The binder, a nanobody, covers a largely helical surface of a DUF982 domain-containing protein from Rhizobiaceae, along with a loop between the helices and the target's N-terminus. The structures and effects on binding described here are all computed rather than measured, so they may be mistaken.

Target sequence: MHVHSWKPAVEIEIGLGKYRHIATVEDAARQLLGDWPSSGKAFVRAQQACLDAIEEKASTDRARKAFIDACREADIFVRN

Starting nanobody: QVQLQESGGGLEQPGGSLRLSCATSGVIGRILLSGWYRQAPGKQRELVATFRKSGKTNYADFVEGRFTISRDNAKNTVYLQMNGLRPEDTAVYYCHALIQFPGSPSLSVYWGQGTQVTVSS

The predicted pose of the binder on its target:
Amino acid sequence: MHVHSWKPAVEIEIGLGKYRHIATVEDAARQLLGDWPSSGKAFVRAQQACLDAIEEKASTDRARKAFIDACREADIFVRN
Amino acid sequence: QVQLQESGGGLEQPGGSLRLSCATSGVIGRILLSGWYRQAPGKQRELVATFRKSGKTNYADFVEGRFTISRDNAKNTVYLQMNGLRPEDTAVYYCHALIQFPGSPSLSVYWGQGTQVTVSS
């Protein structure tokens, strides 16, 4: 089992009042590589940070922060 | 066993072109991301281009429209068309893939062995 968890989970808005619970690097990577609405610099950094965390070359916290930055770039609301 | 095999590297003149190929074999599951990185001697590995399962692409700023990534799904092969080559493009080019295996929440990263691209100054 090779999932890479982070705390706290990142809650991203996917519809009005609907949130998706993102608690692992793998879940974040699946979001970025699916229907992700942007492809700017924060998106690229988040992809790289997730890959690095999966390979255990960098921390899950670094990937978590990069994922949040990618959400902001894409105008995806993140709540606490 | 997943294997990525690069080909197409070589020596070119500035302004020339090369087409890199990355054939993927042994995949059981889904390839979520394919891409190309490069590493020049004494430098860090850097992203060149990515191709997502959705068909969307992304390029590093230094590509400046000169390179194009594409995929032939029937052959499980990803290409990097490199035009307008510059001496700064000299590096070992690595393909990579991010794969999700069936029934697993885990993801795995795979790398090829690399192919040398040399652009004379």
């Amino acid at each position: 089992m090779h999932v890479h968890s982070w705390k706290p989970a990142v809650e991203i808005e996917i519809g009005l009042g609907k949130y998706r619970h993102i608690a692992t690097v793998e879940d974040a990577a699946r979001q970025l590589l699916g229907d992700w609405p942007s492809s700017g610099k924060a998106f690229v950094r988040a992809q790289q940070a997730c890959l690095d965390a999966i390979e255990e070359k960098a921390s899950t916290d670094r990937a978590r922060k990069a994922f949040i930055d990618a959400c902001r770039e894409a105008d995806i609301f993140v709540r606490n | 066993q997943v294997q990525l095999q690069e080909s197409g590297g070589g020596l070119e003149q500035p302004g020339g072109s090369l087409r890199l190929s990355c054939a993927t074999s042994g995949v059981i599951g889904r390839i979520l991301l394919s891409g190309w990185y490069r590493q020049a001697p004494g430098k860090q590995r850097e992203l060149v281009a990515t191709f997502r399962k959705s068909g969307k692409t992304n390029y590093a700023d230094f590509v400046e429209g000169r390179f194009t990534i594409s995929r032939d799904n029937a052959k499980n092969t990803v290409y990097l068309q490199m035009n307008g080559l510059r001496p700064e493009d000299t590096a070992v080019y690595y393909c990579h893939a991010l794969i999700q295996f069936p029934g697993s929440p885990s993801l795995s990263v795979y790398w090829g062995q690399g192919t040398q691209v040399t652009v004379s100054s």

Numbering runs sequentially along each chain, without an antibody scheme.

## Variant 1: L32→I/S106→F

Binder L32, in CDR1, only grazes target R30 and L33, while S106, in CDR3, hydrogen-bonds to the backbone of target H2. The variant ranks worse than the start, which remains the parent sequence. I32 rests against target L33, and F106 covers target M1, H2 and V3. The added contact may not repay the lost hydrogen bond, or isoleucine may fit poorly.

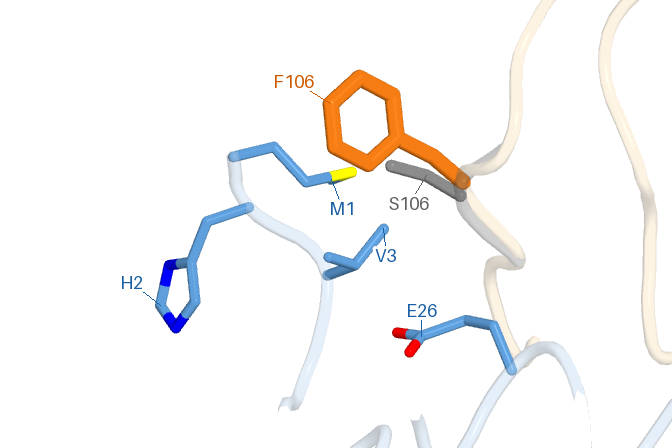
S106→F beside target M1, H2, V3 and E26, with the old side chain gray, the new one orange and target residues blue. These views use one predicted model apiece and draw its polar contacts as dashes; a bond that most other predictions lack is treated as absent in the text.

## Variant 2: L33→Y/T50→D

In CDR1, binder L33 lies against target L33 and Q47, and T50 in CDR2 brushes the same glutamine. Replacing both is computed to be unfavorable. Each new side chain hydrogen-bonds to target Q47, and Y33 still meets target L33. Polar groups must shed water to enter an interface, which may cost more than these bonds return.

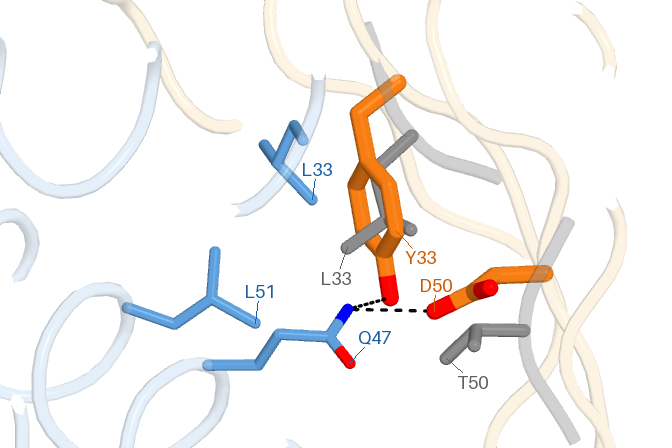
L33→Y/T50→D with target L33, Q47 and L51.

## Variant 3: K53→I

Binder K53, in CDR2, has no lasting contact with the target. Isoleucine ranks better and enters the parent sequence. It only skims target L33, but neighboring binder S54 gains a hydrogen bond to the backbone of target G34. The benefit may therefore be indirect, through the way CDR2 sits.

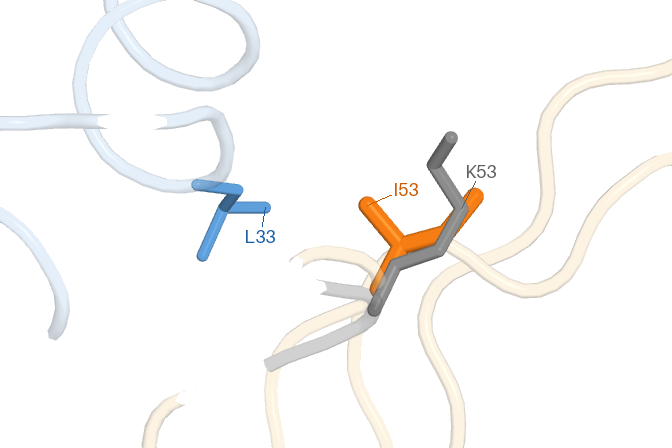
K53→I near target L33.

## Variant 4: N58→W/S106→L

In the parent sequence, CDR2 residue N58 touches target F43, and binder S106 touches target M1. The pair is computed to be favorable, and both changes carry forward. W58 leans on target V44, while L106 spans target M1, H2 and V3. Binder L47 takes over from Y37 in packing against target Q48, and binder L98 loosens from target L51. More buried nonpolar surface is a plausible reason, though the credit cannot be divided.

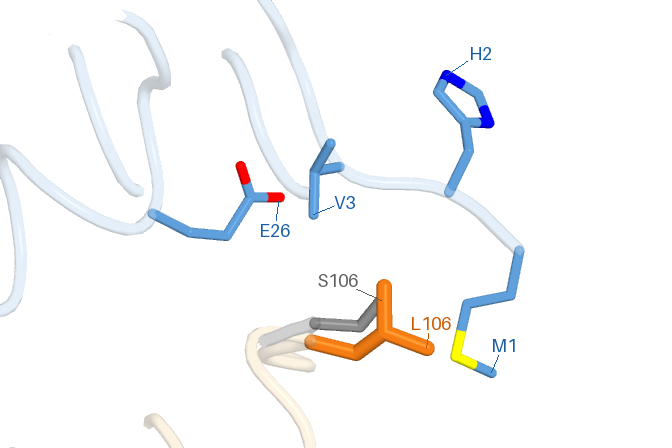
S106→L alongside target M1, H2, V3 and E26.

## Variant 5: W58→F

This change shrinks the binder's aromatic side chain on target V44. It ranks far worse, so tryptophan stays. F58 still reaches V44 and binder L98 returns to target L51, but binder L47 leaves target Q48. An aromatic ring alone seems insufficient. Tryptophan's breadth may help seat the binder, although these modest contact shifts hardly explain the size of the drop.

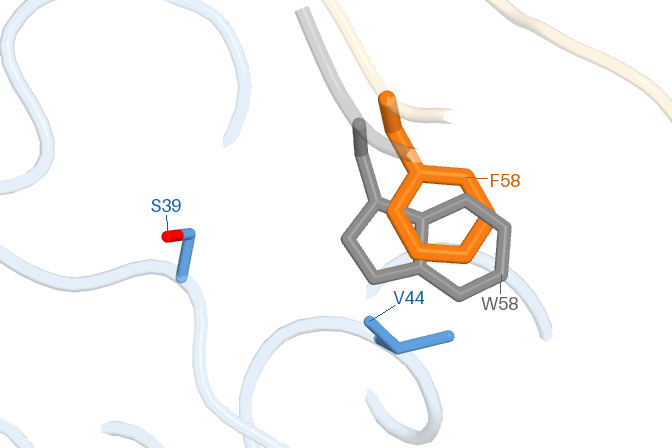
W58→F with target S39 and V44.

## Variant 6: L98→I/L106→H

Both positions are in CDR3: L98 lightly touches target A29, L33, L51 and I54, and L106 covers target M1, H2 and V3. The result is computed to be strongly unfavorable. I98 settles against target L33 and L51, but H106 retains only target M1, and binder L33 loses target Q47 and L51. Histidine may be too polar for the N-terminal patch, or the branching of I98 may disturb nearby packing.

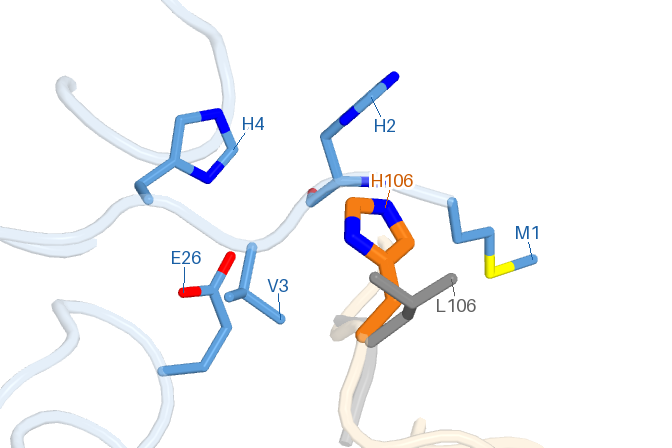
L106→H beside target M1, H2, V3, H4 and E26.

## Variant 7: L32→F/L106→F

Phenylalanine replaces binder L32, at the fringe of target R30 and L33, and binder L106, on the target's N-terminus. Against the parent sequence, this ranks far worse. F32 presses more closely on its two neighbors and F106 keeps leucine's partners. However, binder L33, L47 and F101 lose target L51, Q48 and M1, respectively, suggesting that the rings fit at the expense of the surrounding interface.

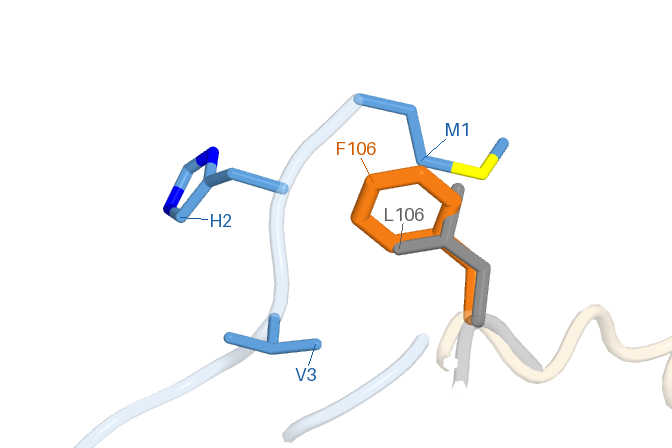
L106→F with target M1, H2 and V3.

## Variant 8: R52→F/P105→Y

CDR2 residue R52 hydrogen-bonds to the backbone of target L32 and lies along target L33 and F43. In CDR3, P105 touches target V3 and bonds through its backbone to target R30. The double change is computed to be highly unfavorable. Y105 keeps those partners, reaches target E26 and hydrogen-bonds to target T24 and D27. F52 adds target Q47 but gives up the backbone bond. Losing proline's rigidity or crowding position 52 could outweigh the extra contacts.

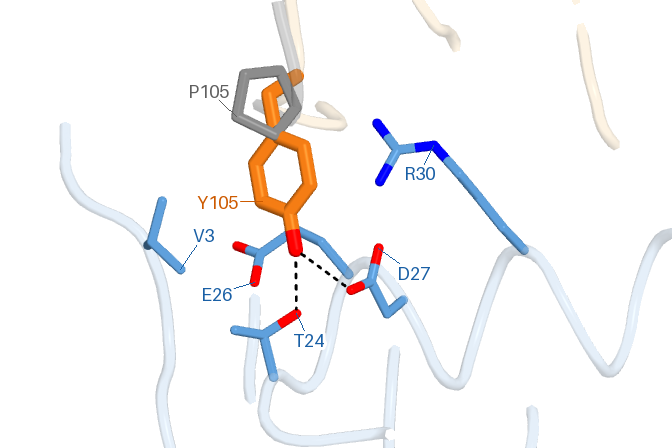
P105→Y among target V3, T24, E26, D27 and R30.

## Variant 9: L33→E/W58→N

Binder L33 sits among target L33, Q47 and L51, and binder W58, here reverted to asparagine, rests on target V44. The variant ranks far worse. E33 hydrogen-bonds to target Q47 but loses L51, and N58 returns to target F43. A new salt bridge from binder D61 to target K41 does not compensate. Charge beside two leucines and the missing tryptophan are both likely liabilities.

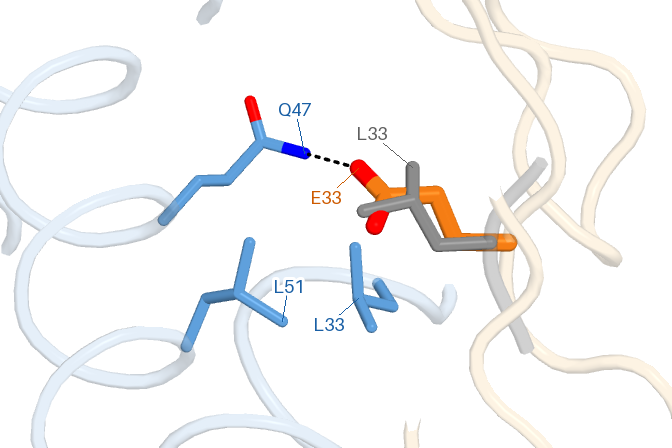
L33→E facing target L33, Q47 and L51.

## Variant 10: R30→E/F101→H

Binder R30, in CDR1, just reaches the target's own R30, and F101, in CDR3, contacts target M1. This combination ranks better and becomes the parent sequence. H101 keeps the methionine contact, while E30 has no stable partner. Relief of repulsion between the arginines is a reasonable guess, but neither change is tested alone.

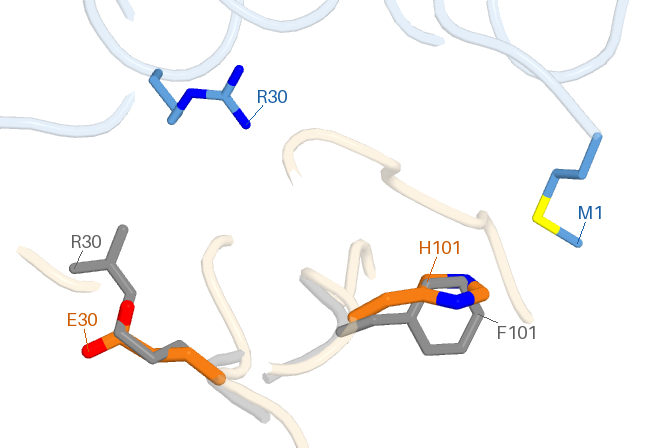
R30→E/F101→H with target M1 and R30.

## Variant 11: L32→V/S54→D

Binder L32 grazes target R30 and L33, while S54, in CDR2, nestles against target G34 and hydrogen-bonds to its backbone. These changes are computed to be very unfavorable. Neither new residue holds a target contact, binder L33 loses target Q47 and L51, and binder R52 loses target F43. Aspartate may be a poor partner for this stretch of backbone, and valine may be too short.

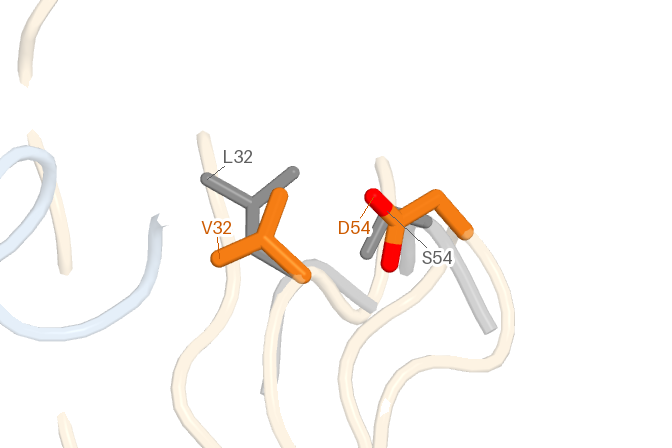
L32→V/S54→D, with the old binder laid onto the new pose and no target residue close enough to draw.

## Variant 12: R52→A/S54→I

Binder R52 and S54 hydrogen-bond to the target backbone at L32 and G34, respectively, and the arginine also touches target L33 and F43. The variant ranks about the same, leaving the parent sequence unchanged. Both bonds disappear: A52 scarcely reaches target L33, and I54 lies against target G34. Either the bonds contribute little overall, or something such as isoleucine's packing offsets their loss.

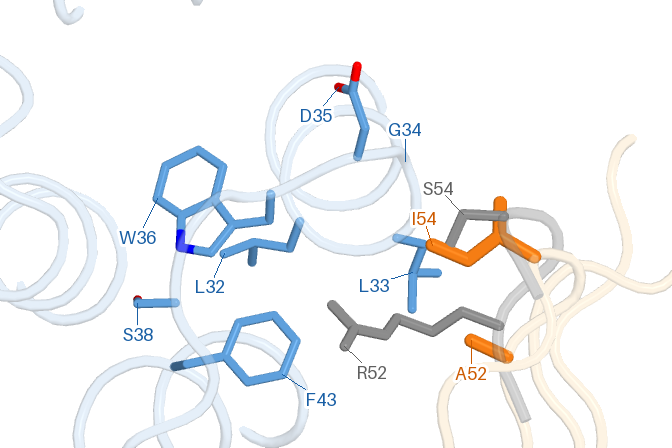
R52→A/S54→I near target L32, L33, G34, W36 and F43.

## Variant 13: R52→D/G103→N

Here the charge is reversed at binder R52, which contacts target L32, L33 and F43, and asparagine replaces G103, a CDR3 residue with no regular partner. The outcome is computed to be favorable, and both changes are kept. D52 touches target L33 and takes over the hydrogen bond to the target G34 backbone from binder S54. Binder K56 gains a bond to the backbone of target S38. CDR2 may now fit the target loop better, though N103, still without a partner, could help indirectly.

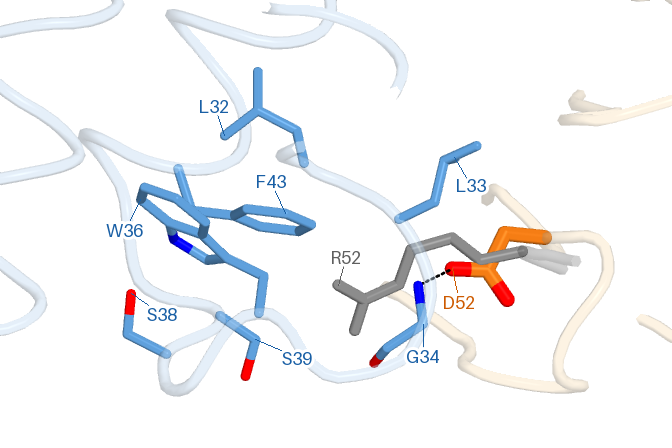
R52→D near target L32, L33, G34, S38 and F43.

## Variant 14: L32→I

In the current parent sequence, binder L32 rests against target L33. Its isomer ranks worse. I32 keeps that contact and binder S54 regains target G34, but binder L33 loses target Q47 and binder D52 loses target L33. Branching close to the backbone may shift the neighbors, which would also fit the earlier variants carrying isoleucine or valine here.

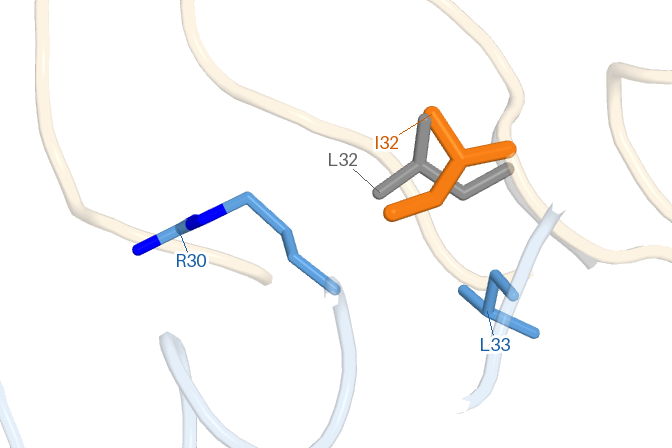
L32→I beside target R30 and L33.

## Variant 15: L33→K/S108→G

Binder L33 contacts target Q47 and L51, while S108, in CDR3, brushes target M1 and I54. Together the changes rank far worse. K33 meets only target L33, G108 has no steady partner, and binder L32, L47 and D52 all lose packing. Charge again seems ill suited to position 33, although glycine may also loosen CDR3.

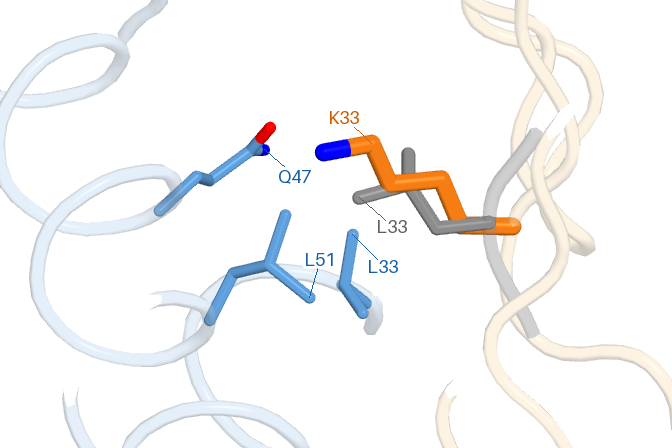
L33→K with target L33, Q47 and L51.

## Variant 16: L107→N

Binder L107, in CDR3, bridges helical target residues E26, R30 and I54. Asparagine is computed to be strongly unfavorable and is not kept. The variant cannot be placed reliably on the target, so its contacts are unknown. Leucine probably acts as a nonpolar anchor that a small amide cannot replace.

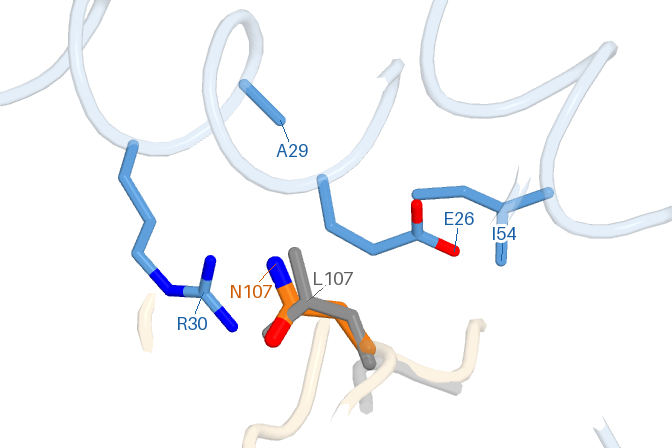
L107→N laid onto the parent sequence's pose, with target E26, A29, R30 and I54.

## What the target wants

The best design is variant 13, which carries R30→E/R52→D/K53→I/N58→W/F101→H/G103→N/S106→L and ranks far better than the start. Its predicted interface is a confident one.

Final sequence: QVQLQESGGGLEQPGGSLRLSCATSGVIGEILLSGWYRQAPGKQRELVATFDISGKTWYADFVEGRFTISRDNAKNTVYLQMNGLRPEDTAVYYCHALIQHPNSPLLSVYWGQGTQVTVSS

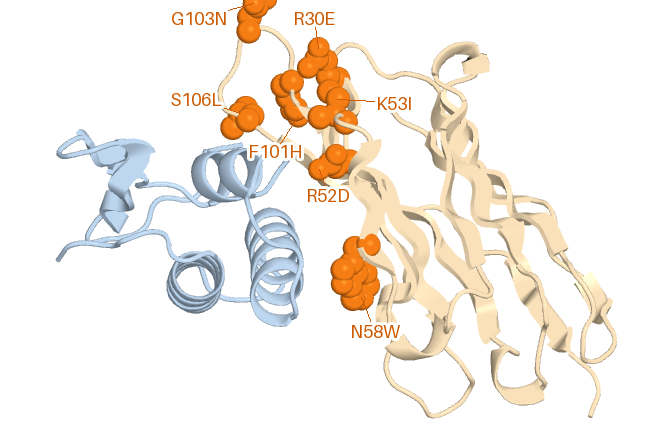
The final complex, with the target pale blue, the binder pale orange and side chains that differ from the start as orange spheres.

The predictions favor a nonpolar core of closely matched shapes. Single changes give the clearest support for binder L107 against target E26, R30 and I54, binder W58 on target V44, and binder L32 on target L33, as well as isoleucine over lysine at binder position 53. Paired changes suggest keeping binder L33 against target Q47 and L51, and binder P105 and L106 along the target's N-terminus.

Around that core, the favored design uses polar side chains, D52 and K56, to hydrogen-bond to the target loop's backbone, and it no longer places its CDR1 arginine beside target R30. Framework Y37 and W111 bond to target Q48 and E55, though neither position is varied.

The predictions argue against a small polar residue at binder position 107, a smaller side chain at 58 and β-branching at 32. Less directly, they disfavor charge or tyrosine at 33 and aromatic residues at 105 or 106. Extra contacts at a changed position are a poor guide when packing is lost elsewhere.